Designing a minibinder for a putative pre-16S rRNA nuclease

The starting design is a 64-residue minibinder that lays its second and third helices across a mostly helical face of its target, a putative pre-16S rRNA nuclease from Pseudomonadota. The structures here are predicted, and every change in binding is a computational model's judgment of them, not a measurement.

Target sequence: MNINKFKNKIIKNKPLLGIDFGEKRIGLALSDSLLMIASPYKIVYSVKEFDAEIQKLDLGGVIVGYPLQMNGEEGEIAKKARAFGDRIYTKFKLPIFLKDERLSSCAVERMMIEEFDLSREKRKKAIDKNAAAFILQGFLDQLSNIKE

Starting design: PSNLSKEQVAELRADVARELKETFPGVEKPSKKQISDFLLEMMDKYPPAYIYYIQEYLVSVLRQ

Here is the predicted structure of the unmutated complex.
């Protein structure tokens, strides 16, 4: 889905949900209603728990991380993330955007390497712990660039 | 990087400077390892929009 089409479908003045989909856990982040700041929200450990959480939330739309391989190919986890997004659209009738994860947190990780000498393992752990929020914030930043 | 206002960035830098002093009391120049560990702690407390600016501040501390 093109970002302009998604923008036209979101419900105004409501937060967006960001999702880092995984087979064992699903990371969740929420934006403010003005779509400026993403924050970590919760981790759920099943689709049943996810459904229970989403029903409590009054959302304008959903951003699902799309973990393409660096060559742009859709691997198995990216296929599952897309299918999870399709399920949310079908079941909850919320607009869905698949956010390419290849560039998420790129500036932050670059500085971690260049200025802080953090090991690959420490960088990955810190970024992965907050992955849903990084995904959602990347989308919010992208969205603000097309508005202004 | 996210679009924080100049005022938001200034307030963030002041808050982070205070937290740095509280984390390493009596330490005039924290080591690079101390600053790197502190960054990891700040990533648990602050949303992604703020982390880039926290990194810029901490780089300025390393370069004093």
């Amino acid at each position: 889905m093109n970002i302009n089409k998604f923008k036209n479908k979101i419900i105004k003045n409501k937060p967006l949900l960001g999702i880092d989909f995984g087979e064992k856990r699903i990371g969740l982040a929420l934006s403010d209603s003005l779509l400026m700041i993403a924050s970590p929200y919760k981790i759920v450990y099943s689709v049943k728990e996810f459904d229970a959480e989403i029903q409590k939330l009054d959302l304008g739309g959903v951003i699902v991380g799309y973990p393409l391989q660096m060559n742009g190919e859709e691997g198995e986890i990216a296929k599952k993330a897309r299918a999870f997004g399709d399920r949310i659209y079908t079941k909850f009738k919320l607009p869905i955007f698949l956010k390419d994860e290849r560039l998420s947190s790129c500036a932050v990780e670059r500085m971690m390497i260049e200025e802080f000498d953090l090991s690959r393992e420490k960088r990955k752990k810190a970024i992965d712990k907050n992955a849903a929020a990084f995904i959602l914030q990347g989308f919010l930043d992208q969205l603000s660039n097309i508005k202004e | 990087p996210s679009n924080l206002s100049k005022e938001q960035v200034a307030e963030l830098r002041a808050d982070v400077a205070r937290e740095l002093k509280e984390t390493f009391p009596g330490v005039e120049k924290p080591s690079k390892k101390q600053i790197s560990d502190f960054l990891l702690e700040m990533m648990d407390k602050y949303p992604p929009a703020y982390i880039y600016y926290i990194q810029e501040y901490l780089v300025s501390v390393l370069r004093q």

The binder's I35, L39, Q55, L58, V59 and L62 gather around the target's F116. Farther along, the binder's M43 and P48 meet the target's F134 and its neighbors. Salt bridges join the binder's K32, D44 and R63 to the target's D117, K129 and E115, respectively. Each new design is made from the current lead, which at first is this one.

What happens with P1L, in the loop at the binder's N-terminus?

Result: The design ranks worse and is set aside. Proline only grazes the target's D141, and leucine finds no steady partner. So faint a contact does little to explain the decline.

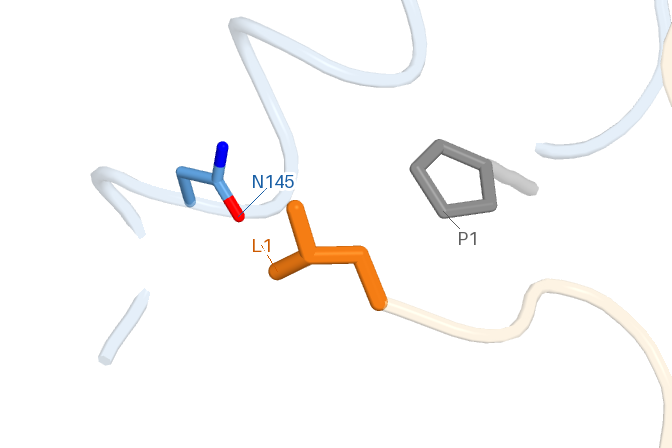
P1L near the target's N145, with the old binder laid onto the new pose, the old side chain in gray, the new one in orange and the target in blue. Here and below, any dashes link polar atoms that lie close in one sampled model; only those that persist from model to model count as bonds in the text.

How about Q55F, in helix 3?

Result: Predicted affinity decreases sharply. Glutamine hydrogen-bonds to the backbone of the target's V108 and lies against V108, M111 and F116. With phenylalanine, the model cannot place the binder reliably. The surroundings are hydrophobic, but a rigid ring may be the wrong shape for them.

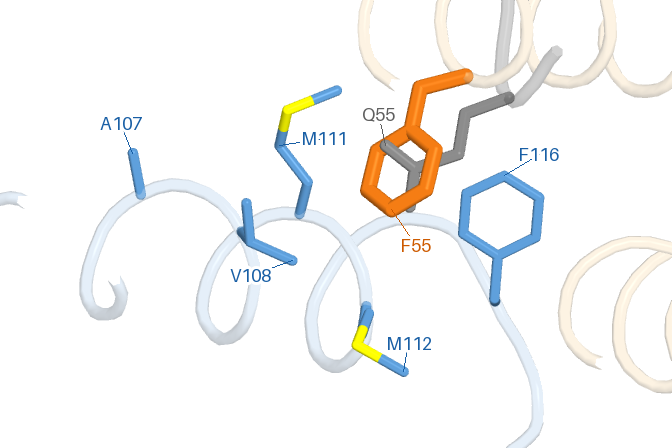
Q55F among the target's V108, M111, M112 and F116.

What does L40K do in helix 2?

Result: By the model, this design is far less likely to bind. Leucine rests on the target's L118 and K122, while the lysine variant has no dependable pose. Putting a positive charge beside a leucine and another lysine plausibly costs hydrophobic packing and adds repulsion.

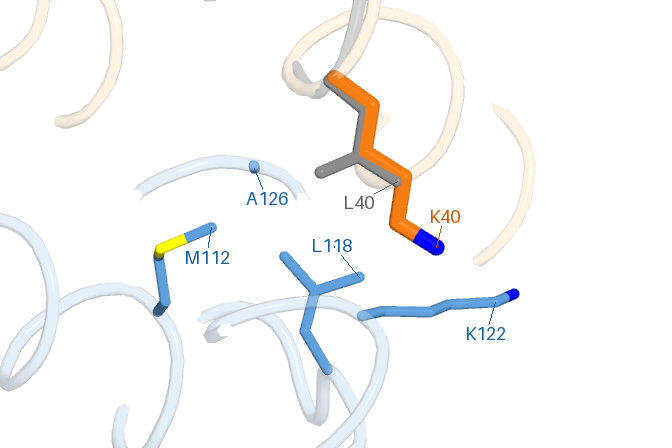
L40K, laid onto the earlier design's pose, with the target's M112, L118, K122 and A126.

And K32F, earlier in the same helix?

Result: It ranks far worse. Lysine lies along the target's F116 and D117, forming a salt bridge with the latter. Phenylalanine cannot pair with an acid, which may be the cause, though the new complex is too uncertain to inspect.

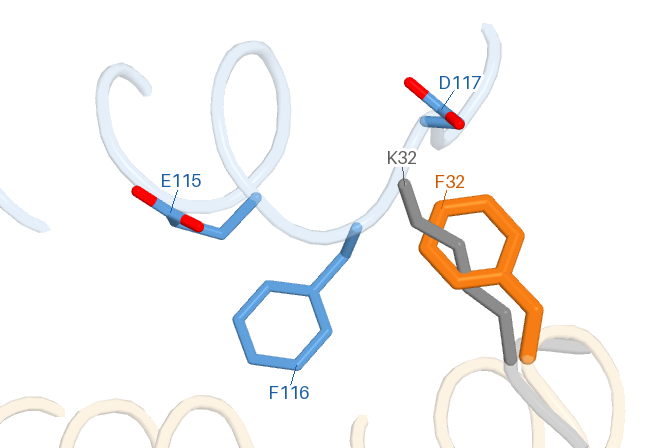
K32F, laid onto the earlier design's pose, beside the target's E115, F116 and D117.

What should we expect from R63I, near the end of helix 3?

Result: A large decrease in predicted affinity. Arginine makes a salt bridge with the target's E115, and with isoleucine no convincing arrangement emerges. The cause could be the missing charge pair, or the arrival of a greasy, branched side chain at a polar site; this design cannot separate the two.

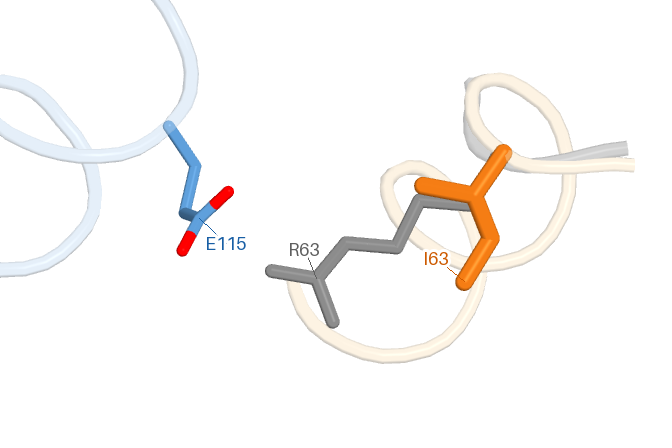
R63I with the target's E115.

Back at position 55, what does Q55M do?

Result: The design ranks better and becomes the current lead. Methionine gives up the hydrogen bond to the target's V108, keeps the packing against V108, M111 and F116, and adds M112. Elsewhere, the binder's K32 loses its packing against the target's D117, as does the binder's I51 against V108. A flexible, nonpolar chain seems to follow this hydrophobic patch in a way that the phenylalanine ring cannot.

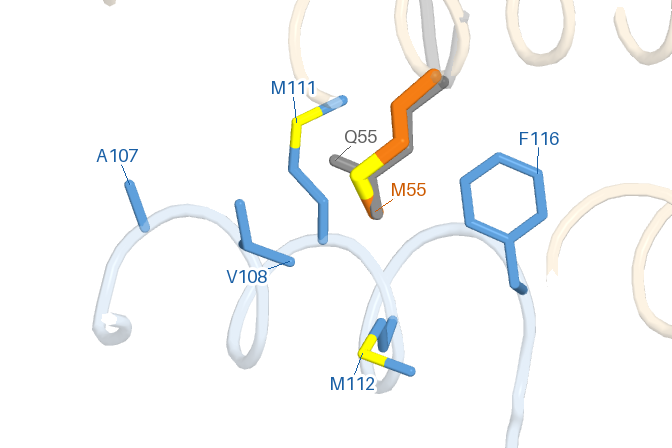
Q55M among the target's V108, M111, M112 and F116.

What if helix 3 takes P48V, Y52F and Y57F together?

Result: Predicted affinity increases, and all three join M55 in the current lead. Valine retains proline's contacts with the target's A133, F134 and Q137 and also reaches N130. Position 52 leans on the target's M111 with or without its hydroxyl, and position 57 has no steady target contact either way. The added reach of valine is a tempting explanation, but no mutation here can be credited alone.

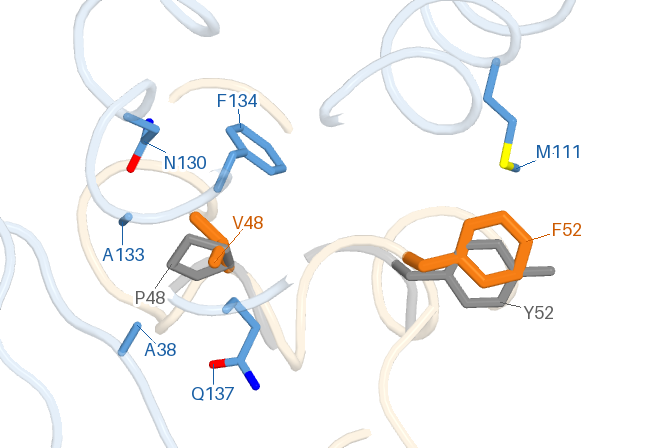
P48V and Y52F with the target's M111, N130, A133, F134 and Q137.

How does R63Q fare, toward the binder's C-terminus?

Result: It ranks about the same, so arginine stays. The salt bridge to the target's E115 disappears, and glutamine makes no lasting contact in its place. The bridge therefore looks dispensable in this lead, suggesting that the trouble with R63I lies more with isoleucine itself, although the two backgrounds differ.

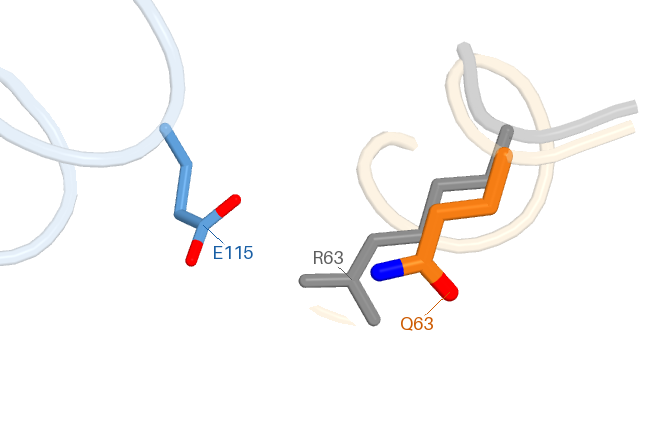
R63Q with the target's E115.

What about P1A, in the opening loop?

Result: Predicted affinity is essentially unchanged, and proline is kept. Alanine brushes the target's D141 as lightly as proline does. This position appears to add little, while tolerating a small replacement better than leucine.

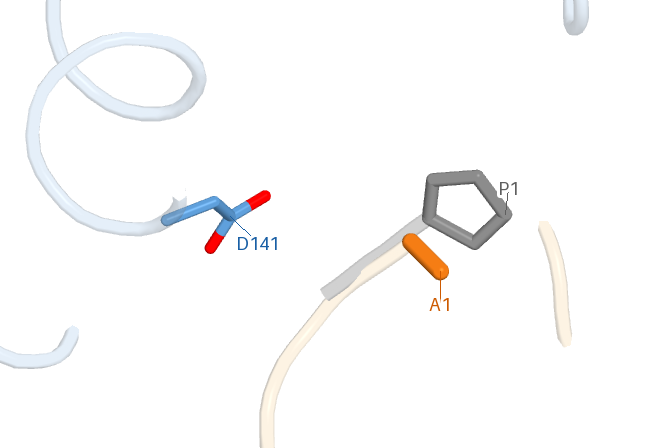
P1A near the target's D141.

What follows from I35S, in helix 2?

Result: The model finds it about as likely to bind, and the current lead stands. Isoleucine sits against the target's F116, which serine hardly reaches. Nearby, the binder's S36 moves its backbone hydrogen bond from the target's F116 to D117 and now packs against F116, while the binder's L39 gains the target's M112. The binder's D37 loses its salt bridge to the target's K122, and L40 loses its packing there. These gains and losses may roughly cancel.

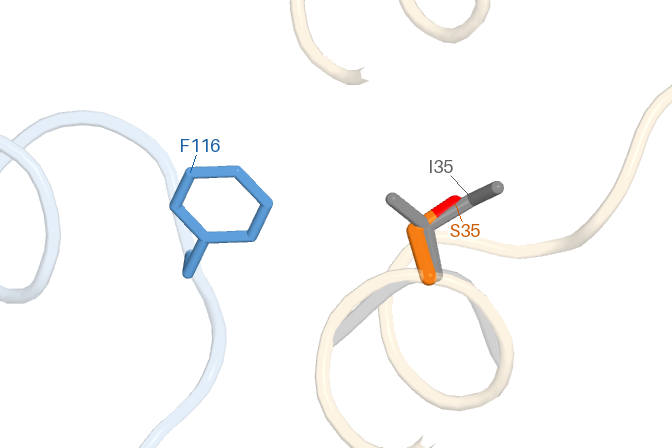
I35S beside the target's F116.

Suppose we combine N3L in the opening loop with I35P and S36L in helix 2?

Result: The design ranks far worse. In the current lead, N3 skims the target's N145, I35 meets its F116, and S36 hydrogen-bonds to the F116 backbone while touching the target's L118. The variant yields no trustworthy pose. Proline may disturb the helix, since it lacks a backbone amide hydrogen, but the effects of the three mutations cannot be separated.

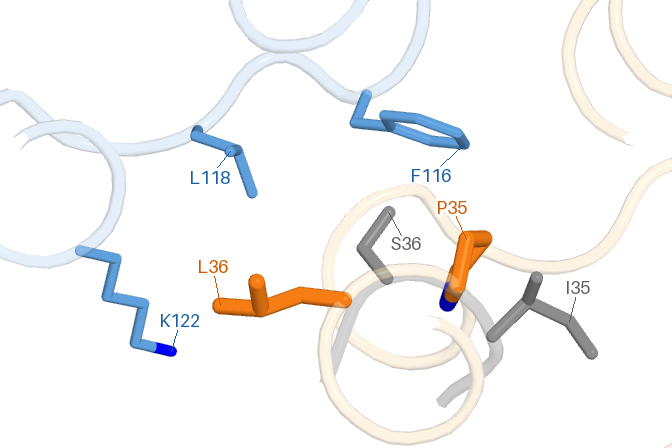
S36L and I35P with the target's F116, L118 and K122.

What does E56D do in helix 3?

Result: The ranking holds level, and glutamate remains. Both acids make only glancing contact with the target's M111, so shortening the side chain by one carbon probably changes little at the interface.

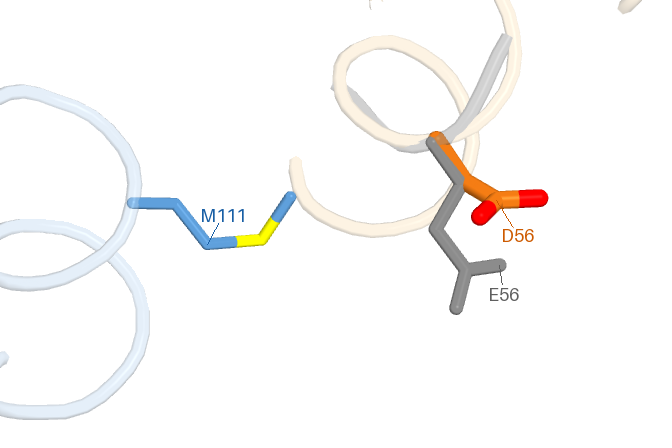
E56D near the target's M111.

And S36A, in helix 2?

Result: This design is more likely to bind, by the model, and becomes the current lead. Alanine stays against the target's L118 but loses serine's hydrogen bond to the backbone of the target's F116. Alanine favors helices and suits a nonpolar neighbor, which may outweigh that loss. A hydroxyl must also shed water to enter an interface, so its hydrogen bond need not be a net gain.

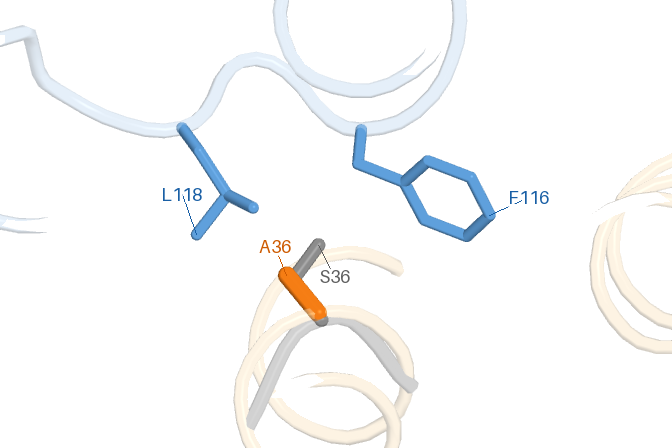
S36A with the target's F116 and L118.

What happens with D44W, late in helix 2?

Result: Predicted affinity decreases steeply. Aspartate forms a salt bridge with the target's K129, whereas tryptophan merely lies against that lysine. The binder's S2 also loses a hydrogen bond to the target's D141. Aromatic bulk appears to be a poor substitute for a complementary charge here.

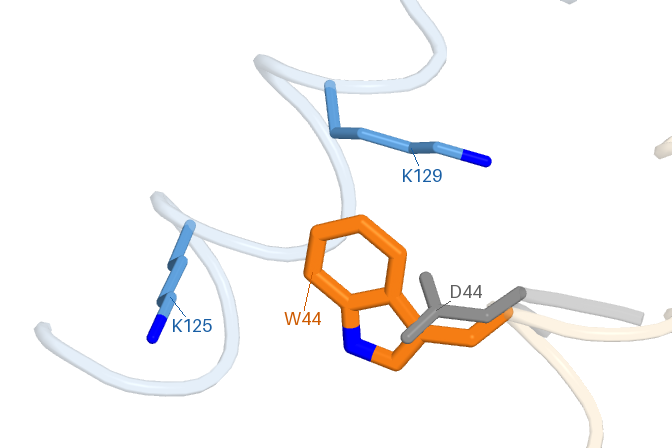
D44W with the target's K125 and K129.

How do A36Y in helix 2 and V48Y and V59W in helix 3 fare as a group?

Result: The model rates the design far less likely to bind. Beforehand, A36 touches the target's L118, V48 fits against its N130, A133, F134 and Q137, and V59 meets its E115 and F116. Afterward, the binder's placement is uncertain. Three large aromatics may hold the helices away from the target, though any one could be responsible.

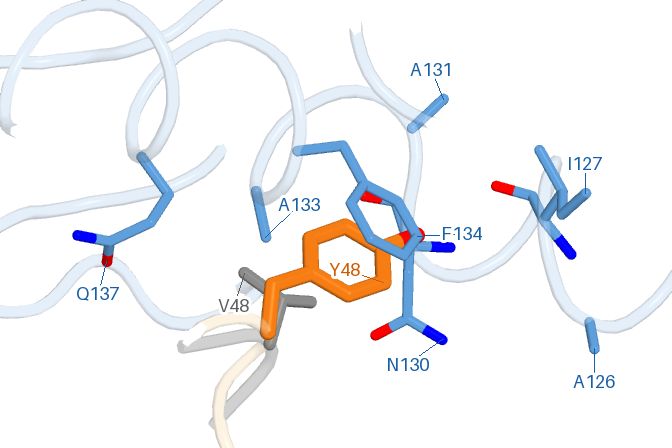
V48Y, laid onto the earlier design's pose, among the target's N130, A133, F134 and Q137.

Returning to position 40 in helix 2, what about L40F?

Result: It ranks far worse. Phenylalanine keeps leucine's contacts with the target's L118 and K122 and adds A126, and the binder's N3 gains a hydrogen bond to the target's N145. However, the binder's A36 leaves L118 and its D37 loses the salt bridge to K122, while its K33 no longer sits near that like charge. The ring may wedge its neighbors out of position, so that new contacts come with a poorer overall fit.

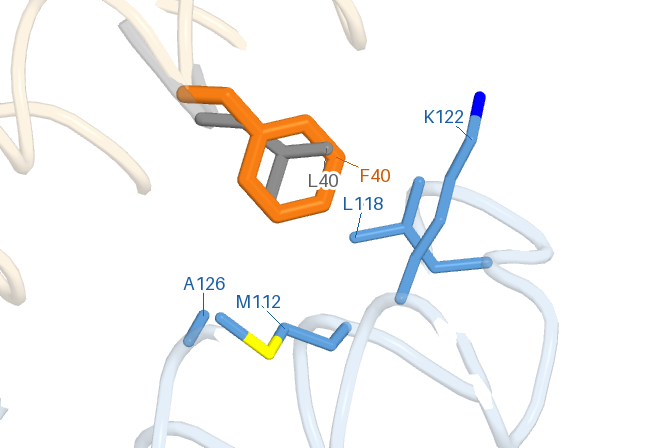
L40F with the target's M112, L118, K122 and A126.

What comes of the loop mutations P1N and P47F together with M55W in helix 3?

Result: Predicted affinity decreases greatly, and the current lead is retained. In that lead, P1 grazes the target's D141, P47 rests on its I37, and M55 nestles among its V108, M111, M112 and F116. The model settles on no clear pose for the variant. Tryptophan at 55 is a reasonable suspect, given Q55F, but it is not tested alone.

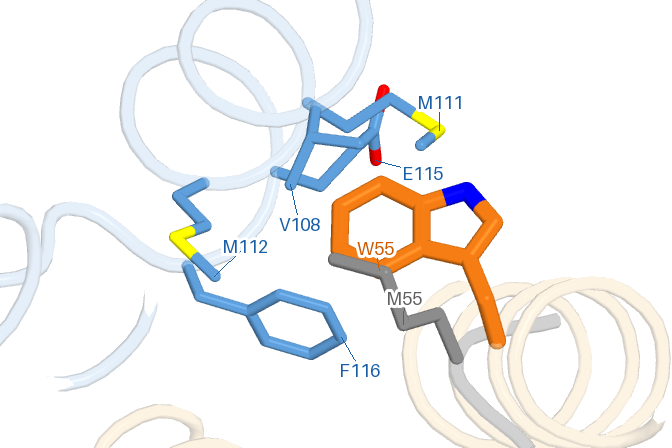
M55W among the target's V108, M111, M112, E115 and F116.

The best design overall carries S36A, P48V, Y52F, Q55M and Y57F. It ranks far better than the start, and its interface is predicted with confidence.

Final design: PSNLSKEQVAELRADVARELKETFPGVEKPSKKQIADFLLEMMDKYPVAYIFYIMEFLVSVLRQ

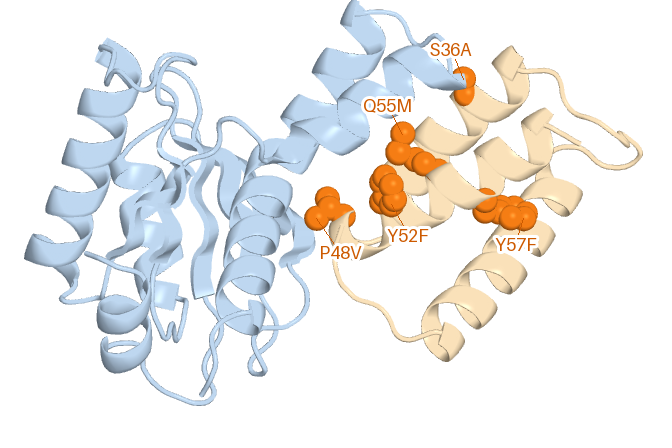
The whole final complex, with the target in pale blue, the binder in pale orange and the side chains that differ from the start as orange spheres.

What, then, does this target want? The predictions favor closely fitted nonpolar side chains over its V108, M111, M112, F116 and L118. On the binder, that means flexible methionine at 55, leucine at 40 and small alanine at 36, with I35, L39, L58, V59 and L62 surrounding the target's F116, although 35 tolerates serine. The binder's V48 covers the target's helix from N130 to Q137 and its F52 meets M111; these two are supported only as a group with F57.

Around that patch, the predictions favor keeping the binder's K32 opposite the target's D117 and its D44 opposite K129. Binder position 63 accepts either arginine or glutamine. The model disfavors aromatic rings at 32, 40, 44 and 55, lysine at 40, isoleucine at 63 and leucine at 1, as well as the combinations that put proline into helix 2 or several bulky rings into the interface at once.